The binder covers a patch of β-strands and neighbouring loops on a Natrialbaceae protein annotated as a Tat (twin-arginine translocation) pathway signal sequence. The surface mixes tyrosines and aliphatic side chains with polar and charged ones.

The target, possibly one domain of the protein: MVSRRNLLTSIATLTSATLAGCSTFLEEESDRHYANMYNGAEKPHDFVVTVTNKAGETIFDHEYELGARSADENRIIDGTPREVTVTIDDTNPVQFPWAPRDGVGTYPEDGCSEGTSASLVIYYQMATEEEITPIYGCATVRDQ

The starting binder, a nanobody: EVQLVESGGGLVQAGGSLRLSCVASGITFDSIVMAWYRQPPGNERDWVATIVLGVTDYADSVKGRFTVSRDNAKNTLYLQMNSLEPEDTATYYCWDQGRDIWGQGTLVTVSS

Computed backbone of the complex, before any changes:
Amino acid sequence: MVSRRNLLTSIATLTSATLAGCSTFLEEESDRHYANMYNGAEKPHDFVVTVTNKAGETIFDHEYELGARSADENRIIDGTPREVTVTIDDTNPVQFPWAPRDGVGTYPEDGCSEGTSASLVIYYQMATEEEITPIYGCATVRDQ
Amino acid sequence: EVQLVESGGGLVQAGGSLRLSCVASGITFDSIVMAWYRQPPGNERDWVATIVLGVTDYADSVKGRFTVSRDNAKNTLYLQMNSLEPEDTATYYCWDQGRDIWGQGTLVTVSS
Repeated sequence: MVSRRNLLTSIATLTSATLAGCSTFLEEESDRHYANMYNGAEKPHDFVVTVTNKAGETIFDHEYELGARSADENRIIDGTPREVTVTIDDTNPVQFPWAPRDGVGTYPEDGCSEGTSASLVIYYQMATEEEITPIYGCATVRDQ
Repeated sequence: EVQLVESGGGLVQAGGSLRLSCVASGITFDSIVMAWYRQPPGNERDWVATIVLGVTDYADSVKGRFTVSRDNAKNTLYLQMNSLEPEDTATYYCWDQGRDIWGQGTLVTVSS
């Protein structure tokens, strides 16, 4: 009696080294996103931005020192973002989900096209007093 | 050589409209943040409007009267100015935040 498992196991054993290589290759596909910080205020501010994944691990942590109406663009987030925390100067943190499809901006309903990935702009004081506005779009994926 | 060139300024009566254009040359128009500023005669340059990935923000003095937009295929940023007032008289400049470059400006004069 020859079981399908025995045949599949024999084939899988013969290719185990290639399976490891295939797994590594599949896990190397881009999981890259971008952060941009924009100070819309008329005076300088400091911002601390932290991004965590589903497991609560920090995948981005940056301290921005921005002058009036200045920005810092295209910083790389390596991993799958779940939640963003922003601290403005010494204030209590503001926390929001990474939600490009439910946010504002140019992020398409069907997701970013091939070769592009989600990009977040965190805009301080857009059209409101001191509110953080997350704005989503797509950016070309870069190795750098 | 990267350049921004504004056009569409001129003399207009109060209550009138103008559409300003800012055309980028020598670059792919991929900056995330573009803005319009204006400098009234004898005064400092004031913020007018910003566009970030299709999301817009306006100075209180122009909100409801001015509209910023961009057409990336044409490498052009626009400012539609309606219900113009004499206080809108200024040289208008576009700003590419990602490259930190300014246009040369276009003069708008609103007469009463």

Numbering runs sequentially along each chain and follows no antibody scheme. All structures and outcomes here are computed from models of the interface, not measured. Each candidate makes substitutions in the reference, which is the best binder so far and initially the starting nanobody.

The first candidate is Val52Phe in CDR2, where valine rests against target Val121, Tyr123 and Ile135. Predicted affinity falls sharply. Phenylalanine keeps Tyr123 and Ile135 but loses Val121, suggesting that the ring is too bulky to settle where valine does.

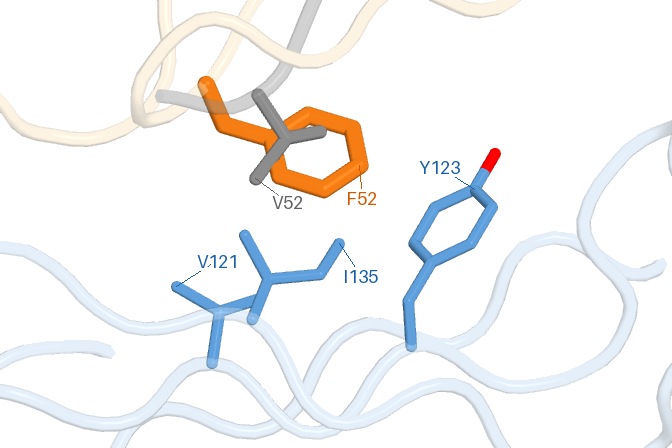
Val52Phe, with the old side chain in gray, the new one in orange, and target Val121, Tyr123 and Ile135 in blue. These views use one predicted model apiece and draw its polar contacts as dashes; some don't hold up in repeat predictions, and the text doesn't count them.

Leu53Lys and Gly98Lys together replace a CDR2 leucine lying on target Ile135 and a CDR3 glycine that grazes target Glu73. The pair is predicted to weaken binding greatly. Lys53 meets target Ile135 and Gly137 and hydrogen-bonds to the Cys138 backbone, while Lys98 hardly engages Glu73 despite their opposite charges. This candidate alone cannot apportion the loss.

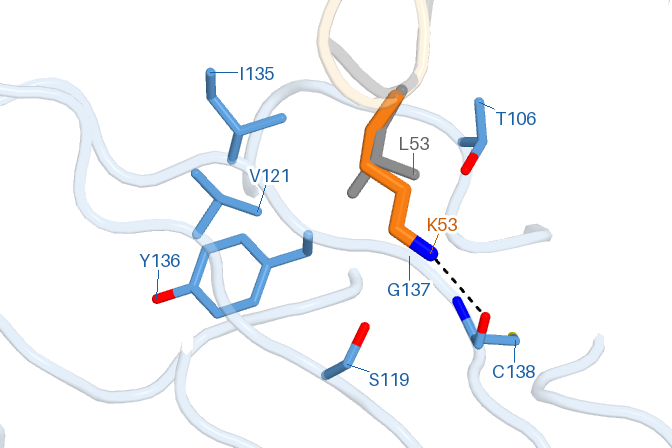
Leu53Lys beside target Ile135, Gly137 and Cys138.

Leu53Thr puts a small polar residue in place of the leucine on target Ile135. Predicted affinity falls. Threonine touches target Thr106 instead, and binder Ile32, Trp47 and Gln97 lose contacts elsewhere. Giving up hydrophobic contact with Ile135 probably contributes.

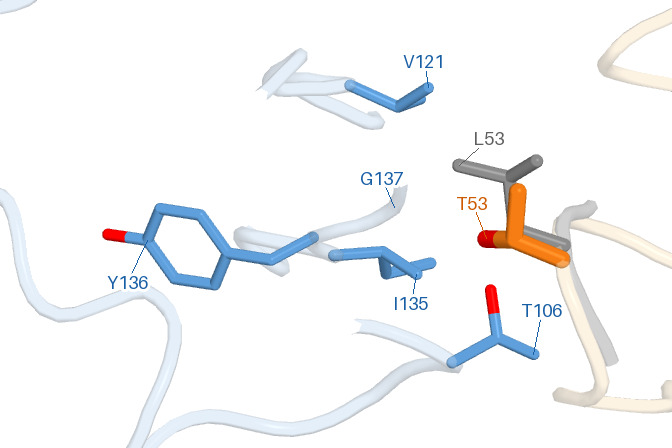
Leu53Thr with target Thr106, Val121 and Ile135.

Leu53Lys alone changes the same leucine on target Ile135. It is predicted to weaken binding. Lysine retains Ile135, adds target Gly137 and hydrogen-bonds to the Thr106 and Cys138 backbones, but these gains may not repay the cost of partly burying a charge. The earlier pair's larger loss suggests that Gly98Lys adds a penalty there.

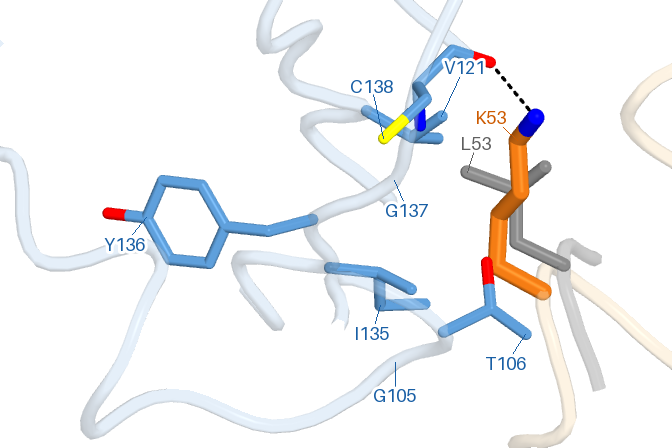
Leu53Lys with target Thr106, Ile135, Gly137 and Cys138.

Ile32Leu and Leu53Ser alter a CDR1 isoleucine touching target Asn36 and Glu73, along with the leucine on target Ile135. Predicted affinity drops steeply. Leu32 shifts to target Ser119 and Val121, and Ser53 leaves Ile135 for Thr106. Serine echoes threonine's behaviour, although either substitution could be responsible.

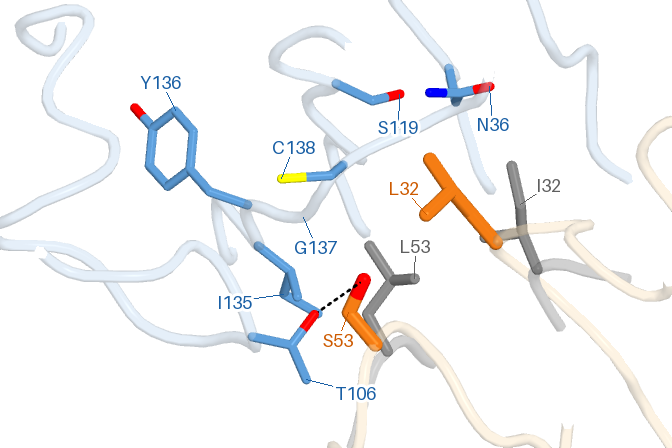
Leu53Ser and Ile32Leu among target Asn36, Thr106, Ser119 and Ile135.

Leu53Phe exchanges the leucine on target Ile135 for an aromatic residue. Predicted affinity rises, and this candidate replaces the starting nanobody as the reference. The ring spreads across target Ser119, Val121 and the strand from Ile135 to Cys138, while binder Thr50 gains a hydrogen bond to target Tyr38. Because target Gly137 has no side chain, it plausibly leaves a shallow hollow that phenylalanine fills better than leucine.

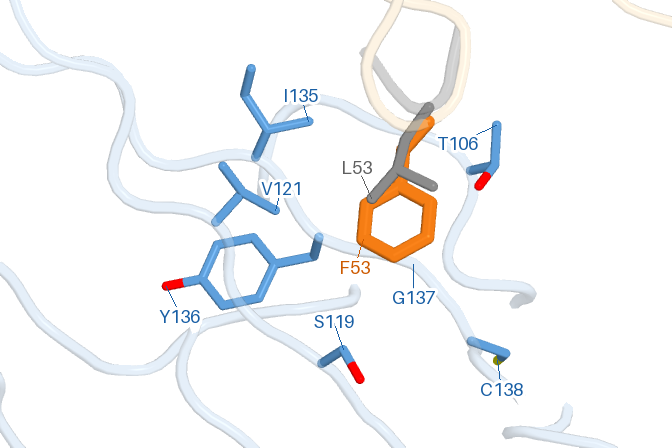
Leu53Phe against target Ser119, Val121 and Ile135 through Cys138.

Val52Ile slightly enlarges the valine seated on target Val121, Tyr123 and Ile135. Predicted affinity is about unchanged, so valine stays. Isoleucine adds target Met126 and binder Gln97 gains a hydrogen bond to target Tyr123, but binder Ile32 and Val33 lose their backbone hydrogen bonds to target Glu73. The gains and losses may cancel.

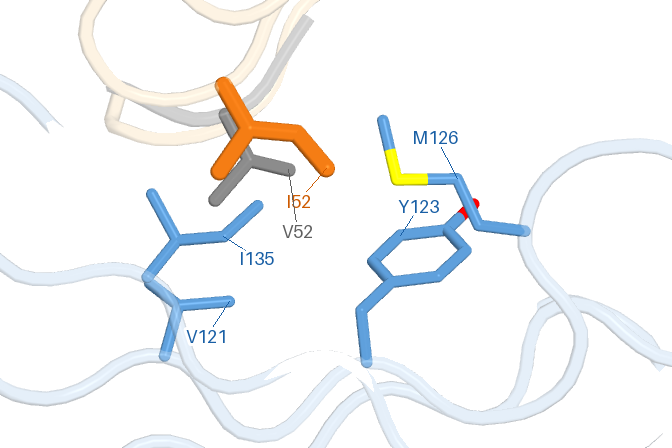
Val52Ile with target Val121, Tyr123, Met126 and Ile135.

Asp57Leu removes a CDR2 aspartate that hydrogen-bonds to target Tyr123 and lies against both it and Met126. The substitution is predicted to weaken binding. Leucine holds only Met126, and the CDR1 backbone bonds to target Glu73 disappear. The position seems to need a polar partner for the tyrosine.

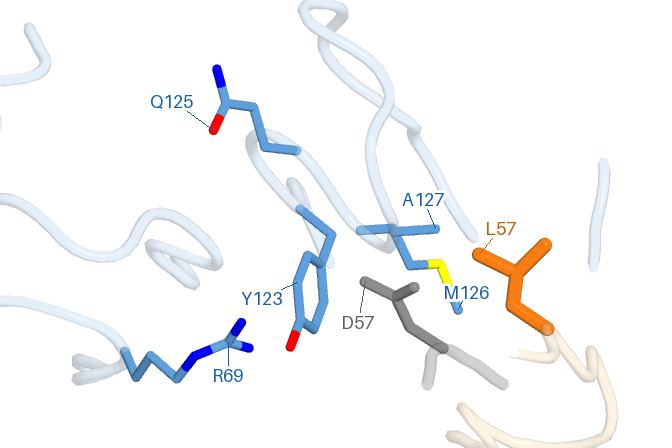
Asp57Leu near target Tyr123, Met126 and Ala127.

Phe53Ile and Gly54Ala change the ring spanning the hollow at target Gly137 and a glycine that just brushes target Thr106. Predicted affinity declines. Ile53 gains Thr106 but loses target Ser119, Gly137 and Cys138, Ala54 remains peripheral, and the CDR1 bonds to target Glu73 are lost. Reduced coverage is a plausible cause, though the two substitutions are not separated here.

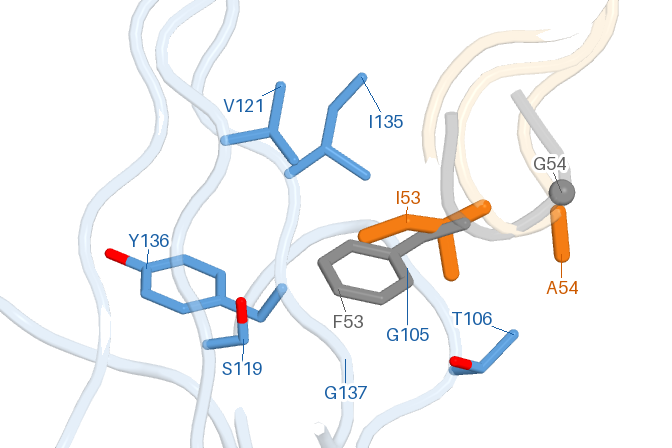
Phe53Ile and Gly54Ala with target Thr106, Val121, Ile135 and Tyr136.

Val55Tyr replaces a CDR2 valine nestled against target Val104, Met126 and Ile135. Binding is predicted to weaken. Tyrosine finds no new partners, and although binder Phe53 gains a backbone bond to target Thr106, hydrogen bonds to target Glu73 and Tyr38 vanish. The extra bulk may nudge the nanobody out of register.

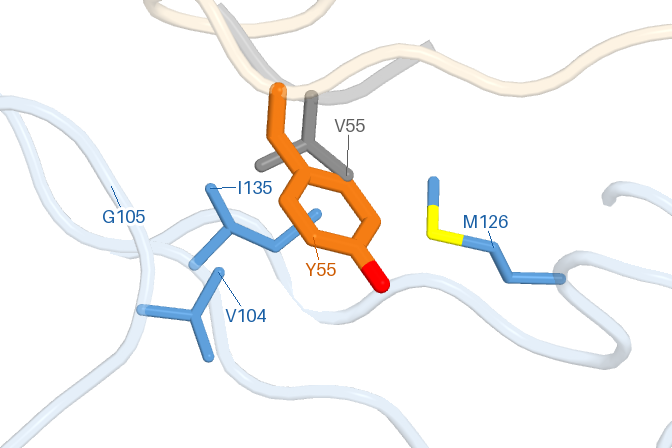
Val55Tyr beside target Val104, Met126 and Ile135.

Phe53Met puts a flexible chain in place of the ring covering target Ser119, Val121 and Ile135 through Cys138. Predicted affinity holds roughly level, and the reference keeps phenylalanine. Methionine covers the same patch apart from Cys138 and forms a backbone hydrogen bond with target Thr106, while binder Thr50 loses its bond to target Tyr38. Nonpolar reach appears to matter more here than aromaticity.

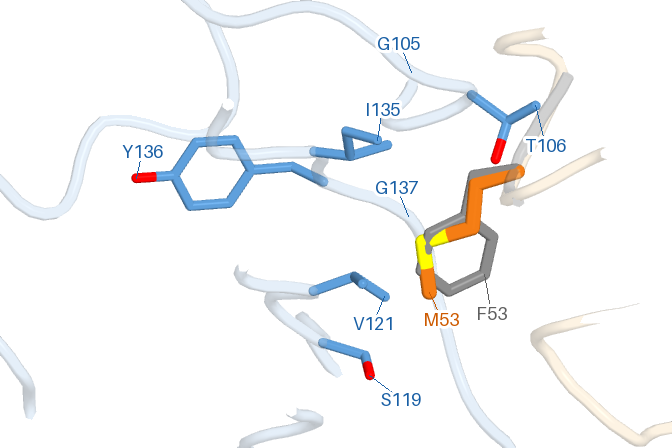
Phe53Met with target Thr106, Ser119, Val121 and Ile135 through Gly137.

Ile32Tyr changes a residue that now touches target Glu73 and Ala139 and bonds to Glu73 through its backbone. Predicted affinity falls. Tyrosine adds target Asn36 and Val121 and hydrogen-bonds to Asn74 and Ser119, yet the CDR1 backbone bonds to Glu73 are gone and binder Phe53 slips off target Cys138. Accommodating the ring probably disturbs more than its new contacts repay.

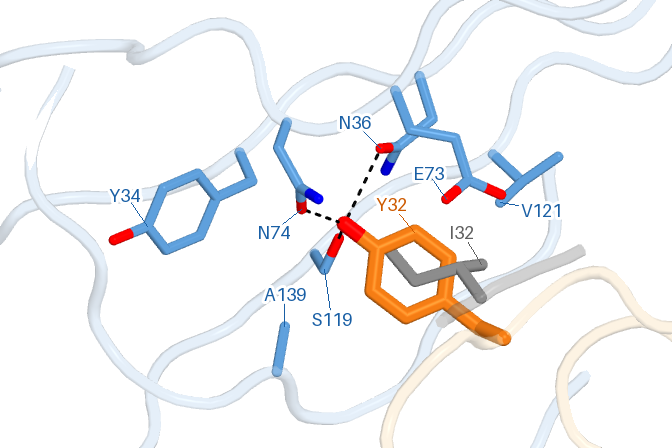
Ile32Tyr among target Asn36, Glu73, Asn74 and Ser119.

Phe53Ile alone replaces the ring over the hollow at target Gly137. It is predicted to weaken binding markedly. Isoleucine reaches only target Thr106, Val121 and Ile135, and binder Thr50 parts from target Tyr38. A short, β-branched chain apparently cannot extend as phenylalanine and methionine do. The milder loss with Gly54Ala present suggests that alanine partly compensates.

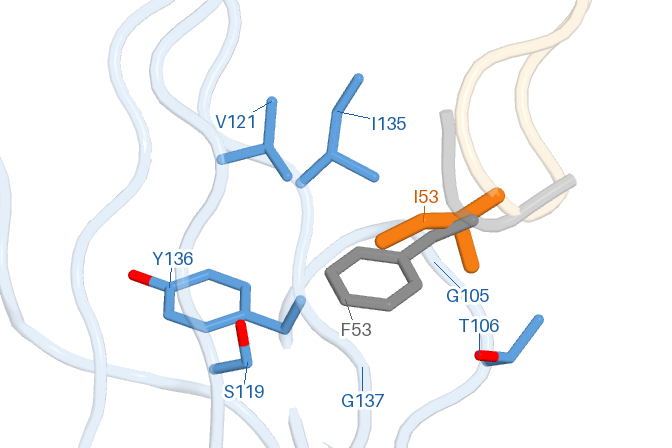
Phe53Ile with target Thr106, Val121 and Ile135.

Asp57Phe replaces the aspartate that bonds to target Tyr123 and touches Met126. Predicted affinity falls a long way. The nanobody adopts a different pose, with Phe57 against target Tyr38, Asn39, Gly40, Arg69, Ser70 and Tyr123. As with leucine, the hydrogen bond is lost, and the larger ring may not fit the original arrangement.

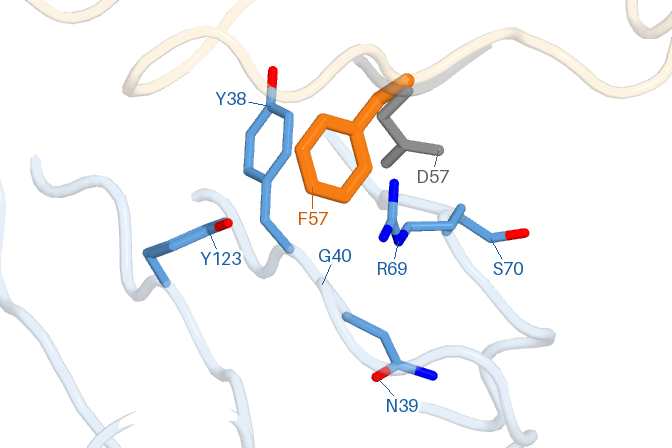
Asp57Phe near target Tyr38, Arg69 and Tyr123, with the old binder laid onto the new pose.

Ser31Ala removes the hydroxyl from a CDR1 serine that only skims target Glu73. Binding is predicted to weaken. Alanine has no lasting target contact, and binder Ile32 loses its backbone bond to Glu73, although binder Asp57 gains a salt bridge with target Arg69. Serine may help by shaping the loop.

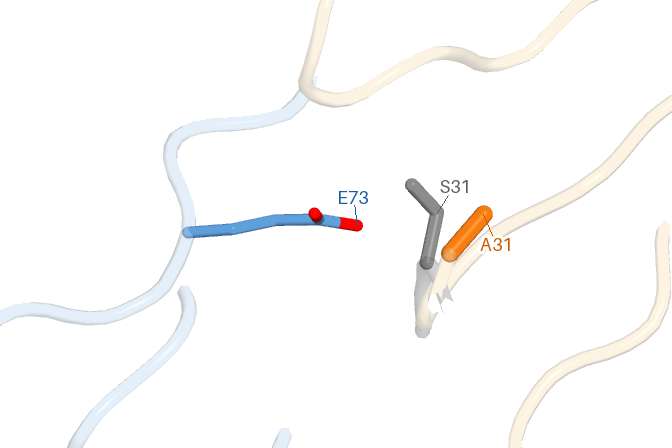
Ser31Ala beside target Glu73.

Gly54Leu adds a side chain to the CDR2 glycine at the fringe of target Thr106. Predicted affinity scarcely moves, and glycine is retained. Leucine settles on Thr106 while binder Phe53 loses target Cys138, so this edge seems to accept bulk without rewarding it.

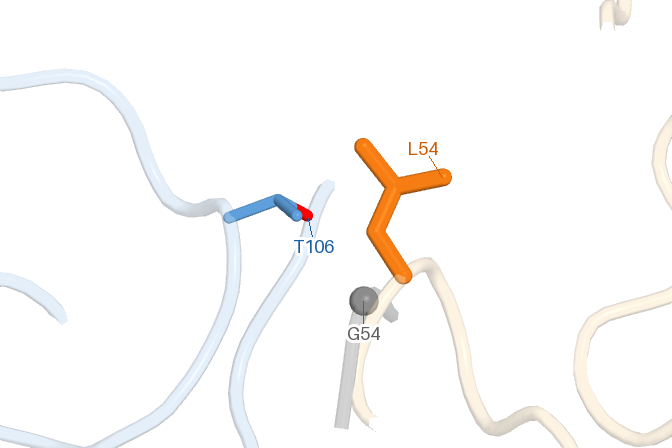
Gly54Leu beside target Thr106.

Gln97Leu and Gly98Tyr alter CDR3, where glutamine hydrogen-bonds to the backbone of target Arg69 and glycine makes glancing contact with target Glu73. The pair is predicted to strengthen binding, and both join Phe53 in the reference. Leu97 lies against target Tyr38, Ser70 and Ala71, and Tyr98 against Glu73. Broader packing probably outweighs the lost hydrogen bond, but neither substitution can be credited alone.

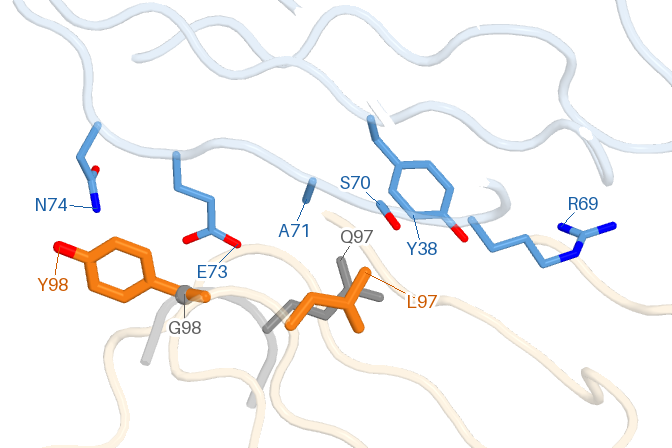
Gln97Leu and Gly98Tyr with target Tyr38, Ser70, Ala71 and Glu73.

Phe29Ser changes a CDR1 phenylalanine that has no persistent contact with the target. Predicted affinity rises, and the substitution is kept. Serine makes no steady contact either, but the backbone of binder Asp30 gains a hydrogen bond to target Asn74. The benefit is presumably indirect, perhaps through a change in loop shape.

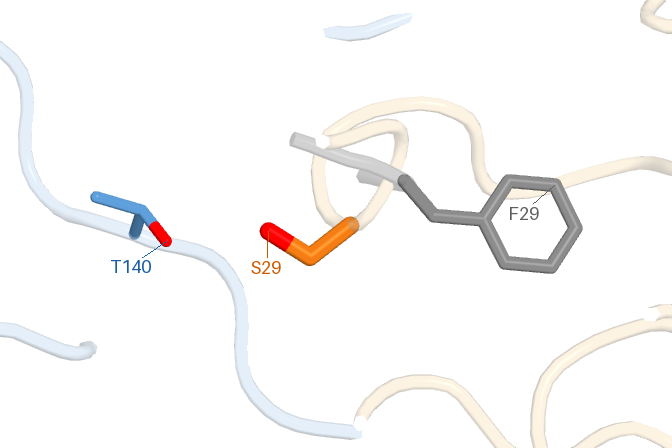
Phe29Ser and target Thr140, with the old binder laid onto the new pose.

The best design overall carries Phe29Ser, Leu53Phe, Gln97Leu and Gly98Tyr, and is predicted to bind far more strongly than the starting nanobody.

Its sequence: EVQLVESGGGLVQAGGSLRLSCVASGITSDSIVMAWYRQPPGNERDWVATIVFGVTDYADSVKGRFTVSRDNAKNTLYLQMNSLEPEDTATYYCWDLYRDIWGQGTLVTVSS

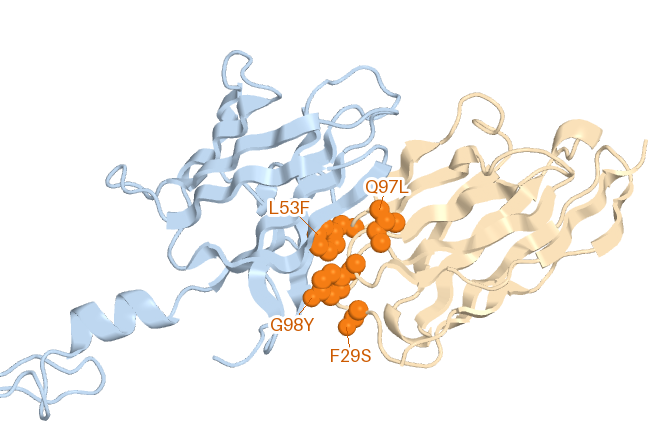
The final complex, with the target in pale blue, the binder in pale orange and the substituted side chains as orange spheres.

The predictions favor a hydrophobic CDR2 centred on target Val121 and Ile135. Binder position 53 needs a nonpolar side chain that reaches target Ser119 and Gly137, with phenylalanine and methionine doing about equally well, and isoleucine, threonine and lysine faring poorly. Positions 52 and 55 suit compact aliphatic residues, valine at both or isoleucine at 52, and both do worse with the aromatic rings tried. Position 57 is best left as aspartate, bonded to target Tyr123, rather than made hydrophobic.

Around target Tyr38 and Glu73, the models favor binder Leu97 and Tyr98 as a pair, alongside the contacts of Val33 and Thr50, while lysine at 98 looks unhelpful. In CDR1 they favor serine at 29 and 31 and isoleucine at 32, with the loop's backbone bonded to target Glu73 and Asn74. Substitutions that gain local contacts at the expense of those Glu73 bonds are best avoided, since none of those tried raises predicted affinity.